# Mutations in an antibody Fv directed at an AraC family regulator

The starting design is an antibody Fv for which no confident pose on the target is found. The target is an AraC family transcriptional regulator from Enterobacteriaceae, possibly a single domain of it.

Target sequence: SPEAIKNSLAVAFLTKIIYQWICLMHAVGKKDPQRRQIEKLIATLHASLQQRWSVADMAATIPCSEAWLRRLFLRYTGKTPKEYYLNARLDLALSLLKQ

Starting design: VH: EVQLQQSGPELVKPGASVKVSCKASGYTFIVHYMYWVKQSHGKSLEWIGYIDPDTGYTSYNQKFKGKATLTVDKSSSTAFMHLNSLTSEDSAVYYCARDSSPGPVDMYYWGQGTSVTVSS VL: DIVLTQSPASLAVSLGQRATISCKASQSLQKKNDYFLNWYQQKPGQPPKLLIYAADKLASAIPARFSGSGSGTDFTLNIHPVQEEDAATYYCQQEYPKPYTFGGGTKLEIK

Predicted structure:
């Protein structure tokens, strides 16, 4: 049926886009492992913003010292880990109030 | 403008306790760590530890565990350092300091210092 | 704990000349191209004032006559040309492994 064909094409298209995105992320990680580490931590934080995170908890995830974490966050986000995290929690809270 | 206003001088007897305050203004209190530093007369500076005002998380120099306790009062934007069981070795000037965010320095803005004198 | 050894303990320098202060760390304060060594100035009755961070970066509003250099375990603060207001005690400070530690200080006098 035409509907089944459209659904199959949509799945193939999405699969291709997902695969290309995975390849890009892998290549970025190989060129800049520090950025990859920070992006992975950021993804973890966004997945669990309702949990309370200390900067010590964030540093332990990598693991690294808090001083190193601060340097990495400033380099790749322009914010300290604490500032980044509080902004992310604020953005989540605002998004929930609009729904 | 960031300001850290510390409580006044303390003259106390051995064995007593003291609580030094550091009132913050000019910034959002919970976004920045508060550091504490000791300076004994004629000696260098010693890092005591820090507190995250948002969560209450503390990290101490092992030398000061059991001696110093760091707390905050979010409603008054004030950090506190409690020193117990005072001896003459605790006589010093104590500073609070804030990080330089968005810069990388942990101890950038300093309070004026609080002199604690333990008299025999 | 990381020990920071400053030398000299004191020095007297004429106006307009160069003051050079050394700070040696008991272990490296470098991770890749990042340095975790700061310099502070302290005048009597005042809190410390940040001069240099990350070994060689000038803090905000600090005059360019202050400069830092070094890597690994060996770091240097230079003041050139020395002015009267530079009479103070100078401390190096590391902020990589906890506990953060300070050097013993170097007292600069203008002769």
């Amino acid at each position: 049926s035409p509907e089944a064909i459209k659904n199959s094409l949509a799945v193939a298209f999405l699969t291709k886009i997902i695969y290309q995105w995975i390849c890009l992320m892998h290549a970025v990680g190989k060129k800049d492992p520090q950025r990859r580490q920070i992006e992975k931590l950021i993804a973890t934080l966004h997945a669990s913003l309702q949990q309370r995170w200390s900067v010590a908890d964030m540093a332990a995830t990598i693991p690294c010292s808090e001083a190193w974490l601060r340097r990495l966050f400033l380099r790749y986000t322009g914010k300290t880990p604490k500032e980044y995290y509080l902004n992310a929690r604020l953005d989540l809270a605002l998004s929930l109030l609009k729904q | 403008e960031v300001q850290l206003q510390q409580s006044g001088p303390e003259l106390v007897k051995p064995g007593a306790s003291v609580k030094v305050s550091c009132k913050a203004s000019g910034y959002t209190f919970i976004v920045h760590y508060m550091y504490w530093v000791k300076q004994s007369h004629g000696k260098s500076l010693e890092w005591i530890g820090y507190i995250d005002p948002d969560t209450g998380y503390t990290s101490y120099n092992q030398k000061f565990k059991g001696k110093a306790t760091l707390t905050v009062d979010k409603s008054s934007s004030t950090a506190f350092m409690h020193l117990n069981s005072l001896t003459s070795e605790d006589s010093a000037v104590y500073y609070c300091a804030r990080d330089s965010s968005p810069g990388p320095v942990d101890m950038y803005y300093w309070g004026q210092g609080t002199s604690v004198t333990v008299s025999s | 704990d990381i020990v920071l050894t400053q030398s000299p303990a004191s020095l007297a320098v004429s106006l307009g000349q160069r003051a050079t202060i050394s700070c040696k760390a008991s272990q490296s304060l470098q991770k890749k191209n990042d340095y975790f060594l700061n310099w502070y100035q302290q005048k009597p009755g005042q809190p410390p004032k940040l001069l240099i961070y990350a070994a060689d970066k000038l803090a905000s509003a600090i005059p360019a006559r202050f400069s830092g250099s070094g890597s690994g375990t060996d770091f240097t603060l230079n003041i050139h040309p020395v002015q009267e207001e530079d009479a103070a005690t100078y401390y190096c400070q590391q902020e990589y492994p906890k506990p953060y530690t300070f050097g013993g200080g170097t007292k600069l006098e203008i002769k």

All structures and effects on binding are computed estimates, not measurements. Antibody residues are marked HC (heavy chain) or LC (light chain) and numbered sequentially along each chain; unmarked residues belong to the target. Each variant is compared with its parent, the best design so far.

## 1. HC position 106

The HC aspartate 106 to leucine variant is predicted to bind much better. The complex now has a defined pose, with HC Leu106 of CDR-H3 resting against helical Arg70. Leucine plausibly suits the aliphatic stretch of that arginine, although the aspartate's contacts are unknown. This variant becomes the parent.

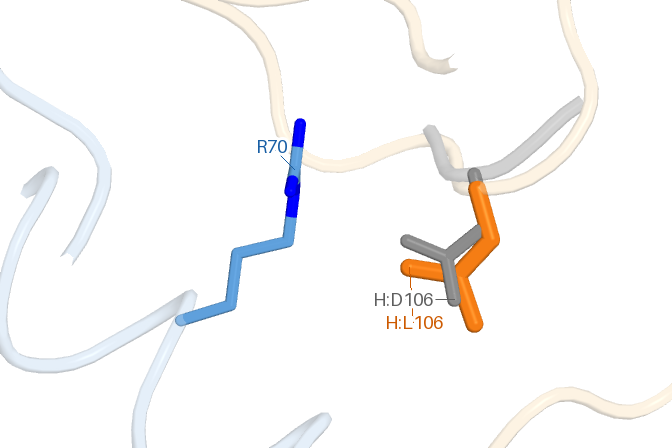
HC aspartate 106 to leucine beside Arg70, with the old side chain gray, the new one orange and target residues blue. Throughout, dashed lines are the polar contacts of just the one model drawn; some don't hold up in repeat predictions, and the text doesn't count them.

## 2. LC positions 32 and 34

With LC lysine 32 to alanine and LC aspartate 34 to glutamate, predicted binding is enhanced. In CDR-L1, LC Glu34 keeps the aspartate's packing on Trp68 and salt bridges to Arg71 and Arg75. LC Ala32 grazes Gln34, as the lysine does, and also Trp68. HC Asp52 gains packing on Lys82, while HC Val31 loses it on Leu86. A longer acid or less positive charge may suit this basic patch, but the effects cannot be separated. Both mutations are carried forward.

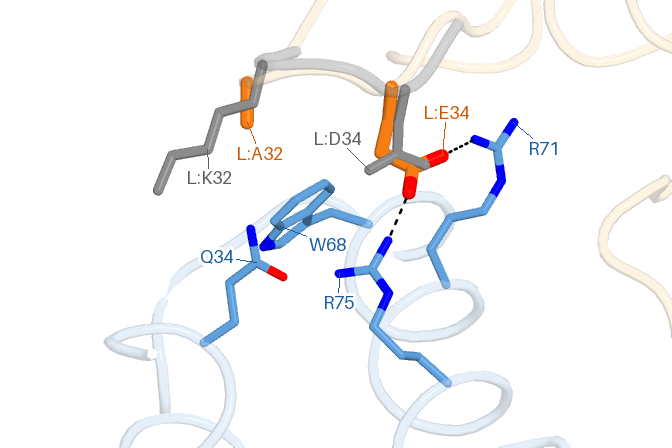
LC lysine 32 to alanine and LC aspartate 34 to glutamate, with Gln34, Trp68, Arg71 and Arg75.

## 3. HC position 50

HC tyrosine 50 to phenylalanine sharply weakens predicted binding. In the parent, this CDR-H2 tyrosine lies against Glu66 and hydrogen bonds to it. Phenylalanine lacks only the hydroxyl, yet no reliable pose remains, suggesting that the hydrogen bond is important.

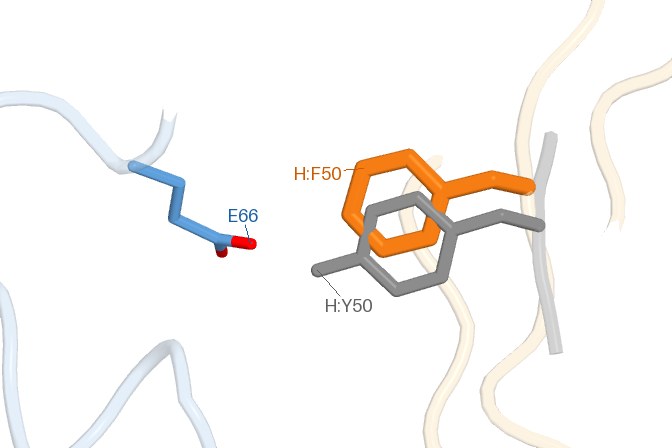
HC tyrosine 50 to phenylalanine beside Glu66.

## 4. HC positions 33 and 103

With HC tyrosine 33 to arginine and HC glycine 103 to serine, the binder is expected to hold the target far less firmly. In the parent, HC Tyr33 of CDR-H1 hydrogen bonds to the Val55 backbone and packs against Val55 and Lys82, while the HC Gly103 backbone bonds to Arg70. The variant cannot be placed with confidence. Arginine near Lys82 may be repelled, but either mutation could contribute.

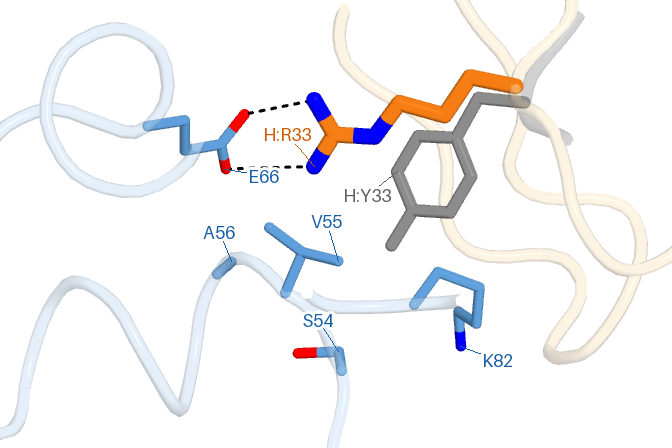
HC tyrosine 33 to arginine, with Ser54, Val55, Ala56, Glu66 and Lys82.

## 5. HC position 101 and LC position 36

For HC serine 101 to tyrosine with LC phenylalanine 36 to tryptophan, the predicted binding outlook is strongly negative. The parent's HC Ser101 hydrogen bonds to Glu83, and LC Phe36 nestles against Ala67, Trp68 and Arg71. Both replacements add bulk, and the pose becomes uncertain. Crowding at either site is possible.

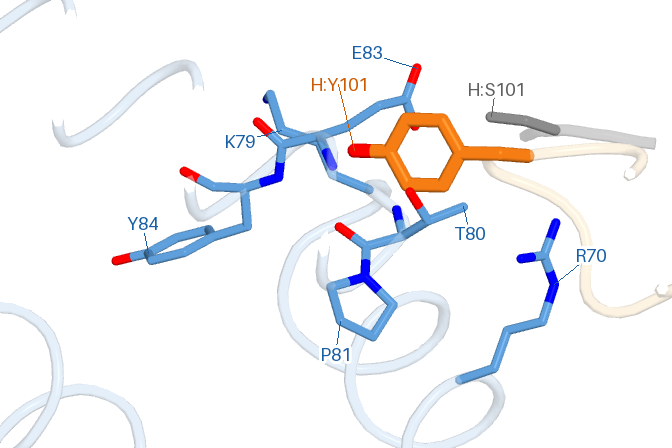
HC serine 101 to tyrosine, laid onto the parent's pose, with Arg70, Lys79, Thr80, Pro81, Glu83 and Tyr84.

## 6. HC position 31 and LC position 36

HC valine 31 to isoleucine with LC phenylalanine 36 to tyrosine renders the binder much less potent in the prediction. HC Ile31 keeps its contact with Glu83 and, along with HC Ile30, reaches Leu86. LC Tyr36 retains the phenylalanine's three partners. However, HC Asp52 and HC Asp54 no longer pack on Lys82, nor HC Pro104 on Arg71. The added bulk may shift the Fv, though neither mutation is isolated.

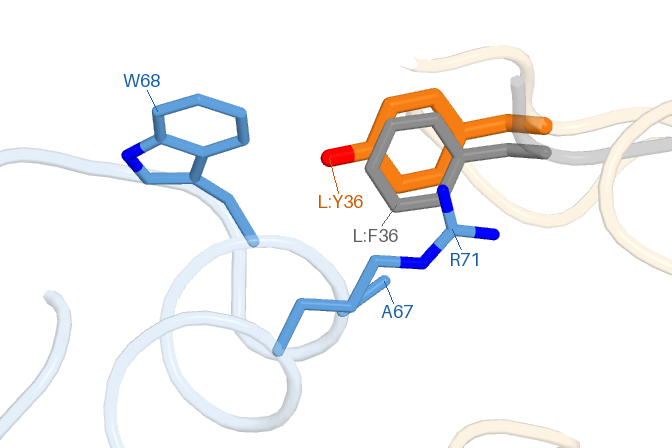
LC phenylalanine 36 to tyrosine, with Ala67, Trp68 and Arg71.

## 7. HC position 50

The HC tyrosine 50 to tryptophan variant is predicted to bind far worse, and its placement is unresolved. Tryptophan can donate a hydrogen bond, but from a different position on a larger ring. As with phenylalanine, the likely problem is the missing hydroxyl at Glu66.

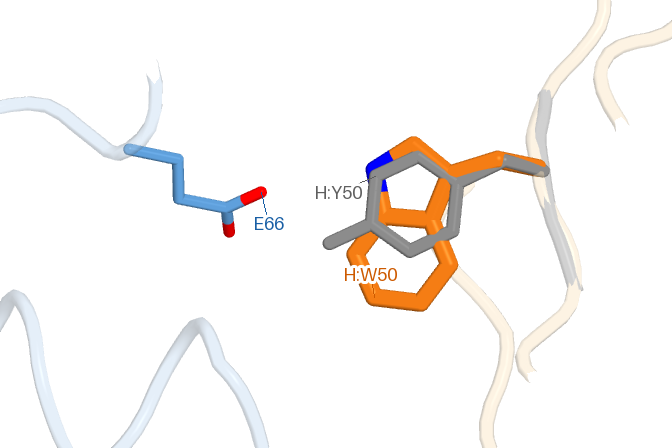
HC tyrosine 50 to tryptophan, laid onto the parent's pose, beside Glu66.

## 8. HC position 102

On mutating HC proline 102 to phenylalanine, predicted binding is preserved. The proline skims Leu74 and Gly78, the phenylalanine only Leu74. Gains elsewhere, including a salt bridge from HC Asp54 to Arg52, may offset losses such as the hydrogen bond from HC Ser101 to Glu83. The parent is retained.

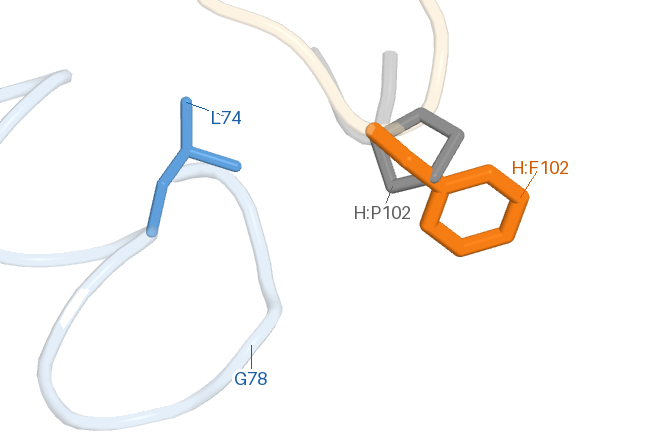
HC proline 102 to phenylalanine, with Leu74 and Gly78.

## 9. HC positions 54 and 105

HC aspartate 54 to threonine with HC valine 105 to threonine greatly weakens modelled binding, leaving no dependable pose. In the parent, HC Asp54 packs and forms a salt bridge with Lys82, whereas HC Val105 only brushes Arg70. Losing the charge pair is the likelier cause, although it is not tested alone.

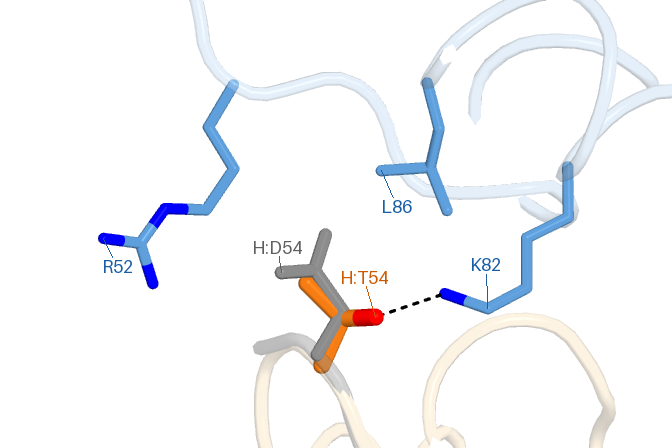
HC aspartate 54 to threonine, with Arg52, Lys82 and Leu86.

## 10. HC position 103

With HC glycine 103 to serine alone, the binder is expected to hold the target less firmly. The backbone hydrogen bond to Arg70 gives way to glancing contacts with Arg70 and Leu74. HC Pro104 also loses its bond to Arg70, though HC Ser100 gains one, and packing on Lys82 is reduced. CDR-H3 may need glycine's small size or flexibility here. The drop is milder than in variant 4, implicating HC Arg33 there too.

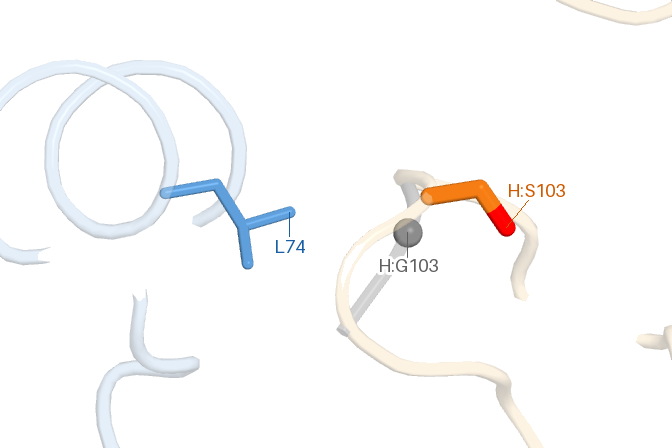
HC glycine 103 to serine beside Leu74.

## 11. HC positions 100 and 101

For HC serine 100 to phenylalanine with HC serine 101 to tyrosine, the predicted binding outlook is neutral. HC Tyr101 trades the hydrogen bond to Glu83 for one to the Gly78 backbone, and packs along Leu74, Lys79, Thr80 and Glu83. HC Phe100 forms a backbone bond to Arg70, which the serine only grazes, but HC Pro104 loses its own. The parent is kept. That tyrosine fits here casts suspicion on LC Trp36 in variant 5.

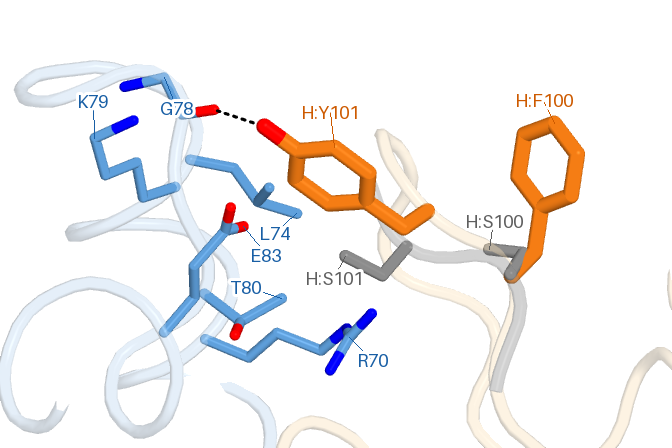
HC serine 100 to phenylalanine and HC serine 101 to tyrosine, with Arg70, Leu74, Gly78, Lys79, Thr80 and Glu83.

## 12. HC position 50 and LC position 54

HC tyrosine 50 to histidine with LC alanine 54 to glutamine renders the binder far less potent in the model, and no credible pose emerges. Histidine may be too short to reproduce the tyrosine's bond to Glu66, consistent with the other replacements here. LC Ala54 in CDR-L2 is at the edge of contact with Arg71, so glutamine could also interfere.

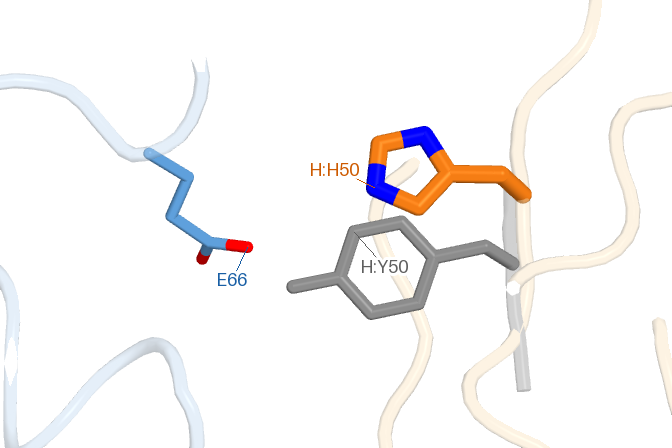
HC tyrosine 50 to histidine beside Glu66.

## 13. LC positions 34 and 35

The variant with LC glutamate 34 to aspartate and LC tyrosine 35 to aspartate is predicted to bind much worse. LC Asp34 still rests on Trp68 but lacks the salt bridges to Arg71 and Arg75, and LC Asp35 loses the tyrosine's backbone bond to Arg71. Heavy-chain packing on Lys82 and Arg71 also recedes. Because LC Asp34 forms both bridges in an earlier design, replacing the tyrosine may be what unsettles the loop.

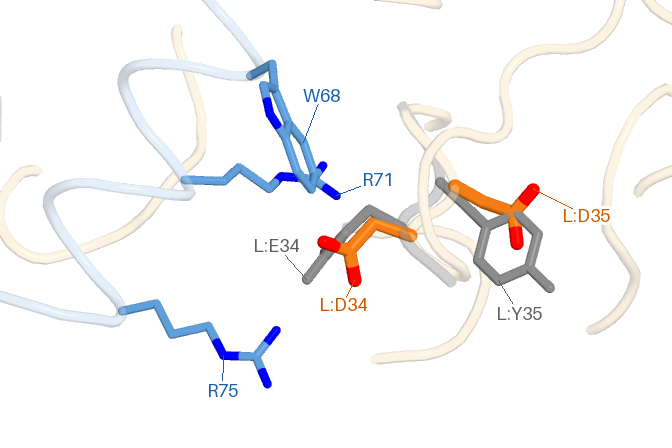
LC glutamate 34 to aspartate and LC tyrosine 35 to aspartate, with Trp68, Arg71 and Arg75.

## 14. HC position 102

On mutating HC proline 102 to arginine, predicted binding is enhanced. Like proline, arginine only skims Leu74 and Gly78. HC Ile30 gains packing on Leu86, a backbone bond to Arg70 passes from HC Pro104 to HC Ser100, and HC Ser101 loses its bond to Glu83. These contacts do not clearly explain the gain, and removing proline seems insufficient, since phenylalanine is neutral. This variant becomes the parent.

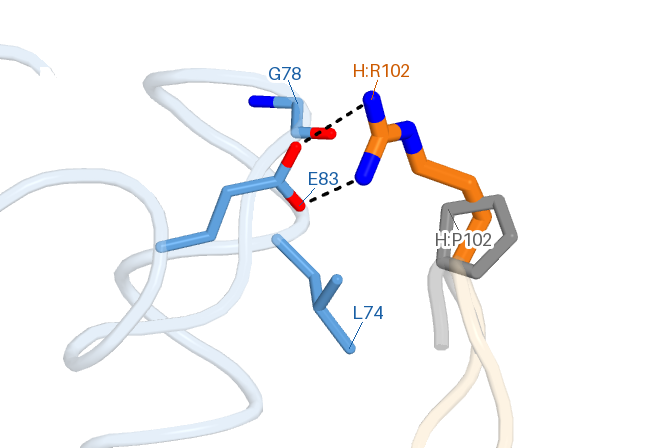
HC proline 102 to arginine, with Leu74, Gly78 and Glu83.

## 15. HC position 103

HC glycine 103 to leucine weakens predicted binding. The backbone bond to Arg70 survives, but HC Tyr33 and HC Asp52 lose packing on Lys82, and HC Tyr50 on Glu66. Together with the serine result, this suggests that a side chain here disturbs the seating of the heavy chain.

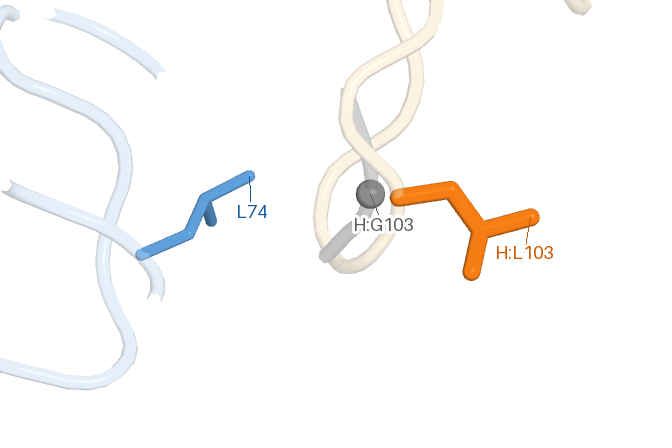
HC glycine 103 to leucine beside Leu74.

## 16. HC position 100

With HC serine 100 to asparagine, the binder is expected to hold the target about as firmly. Both residues bond to Arg70 through the backbone, which may explain the tolerance, and HC Pro104 regains its own bond. The mutation is not carried forward.

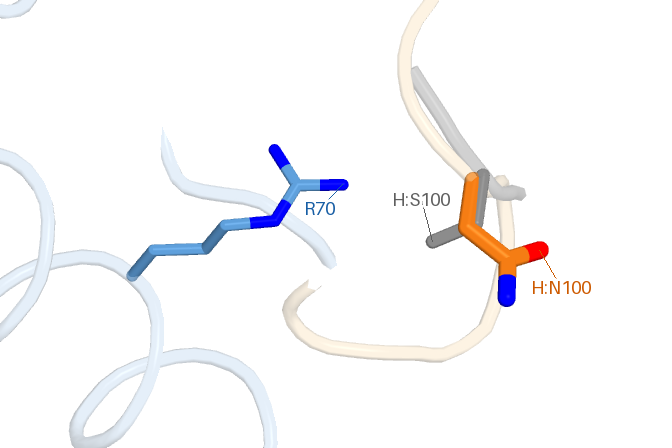
HC serine 100 to asparagine beside Arg70.

## 17. HC position 99

For HC aspartate 99 to glycine, the predicted binding outlook is strongly negative. The aspartate packs against Arg70 and forms a salt bridge with it, whereas glycine scarcely reaches it. HC Tyr33, HC Asp52 and HC Asp54 also lose packing on Lys82, suggesting that this charge pair anchors the wider interface.

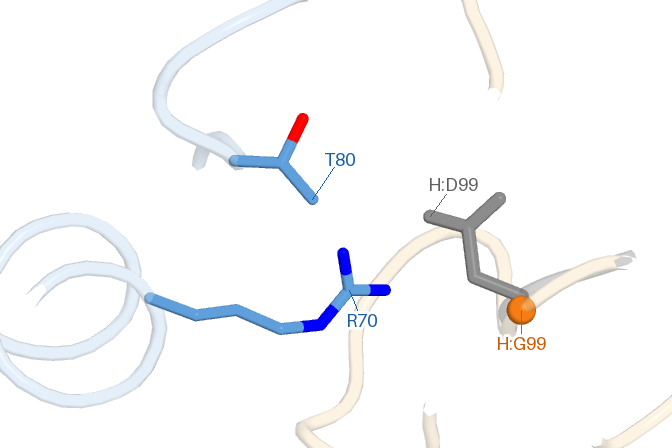
HC aspartate 99 to glycine, with Arg70 and Thr80.

## The final design and what the target favors

The best design is variant 14, which carries HC Leu106, HC Arg102, LC Ala32 and LC Glu34. It is predicted to bind far better than the start, with a moderately confident interface.

Final design: VH: EVQLQQSGPELVKPGASVKVSCKASGYTFIVHYMYWVKQSHGKSLEWIGYIDPDTGYTSYNQKFKGKATLTVDKSSSTAFMHLNSLTSEDSAVYYCARDSSRGPVLMYYWGQGTSVTVSS VL: DIVLTQSPASLAVSLGQRATISCKASQSLQKANEYFLNWYQQKPGQPPKLLIYAADKLASAIPARFSGSGSGTDFTLNIHPVQEEDAATYYCQQEYPKPYTFGGGTKLEIK

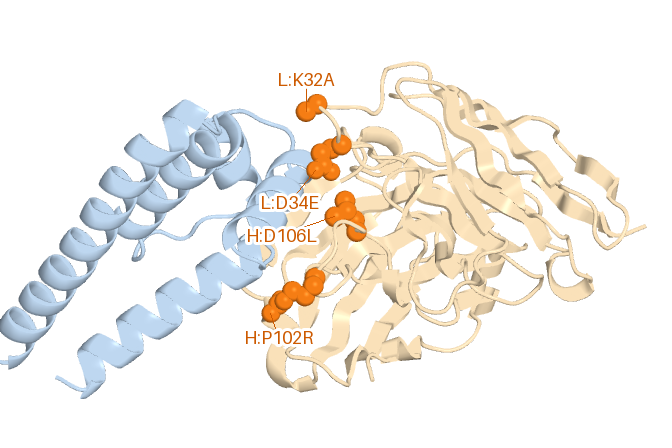
The whole final complex, with the target pale blue, the binder pale orange and side chains that differ from the start as orange spheres.

The predictions favor acidic side chains facing the target's basic residues: HC Asp99 at Arg70, HC Asp52 and HC Asp54 at Lys82, and LC Glu34 at Arg71 and Arg75. Arg70 also takes nonpolar packing from HC Leu106 and backbone hydrogen bonds from CDR-H3. Glu66 favors tyrosine at HC 50 and pairs with LC Lys98. On evidence from paired mutations, HC Tyr33 at Val55, LC Tyr35 at Arg71 and LC Phe36 against Ala67, Trp68 and Arg71 are best retained.

HC positions 100 to 102 are more tolerant, with arginine preferred at 102. The predictions argue against replacing HC Tyr50, removing the acid at HC 99 or adding a side chain at HC 103. More tentatively, they disfavor enlarging LC Phe36 or neutralizing HC Asp54.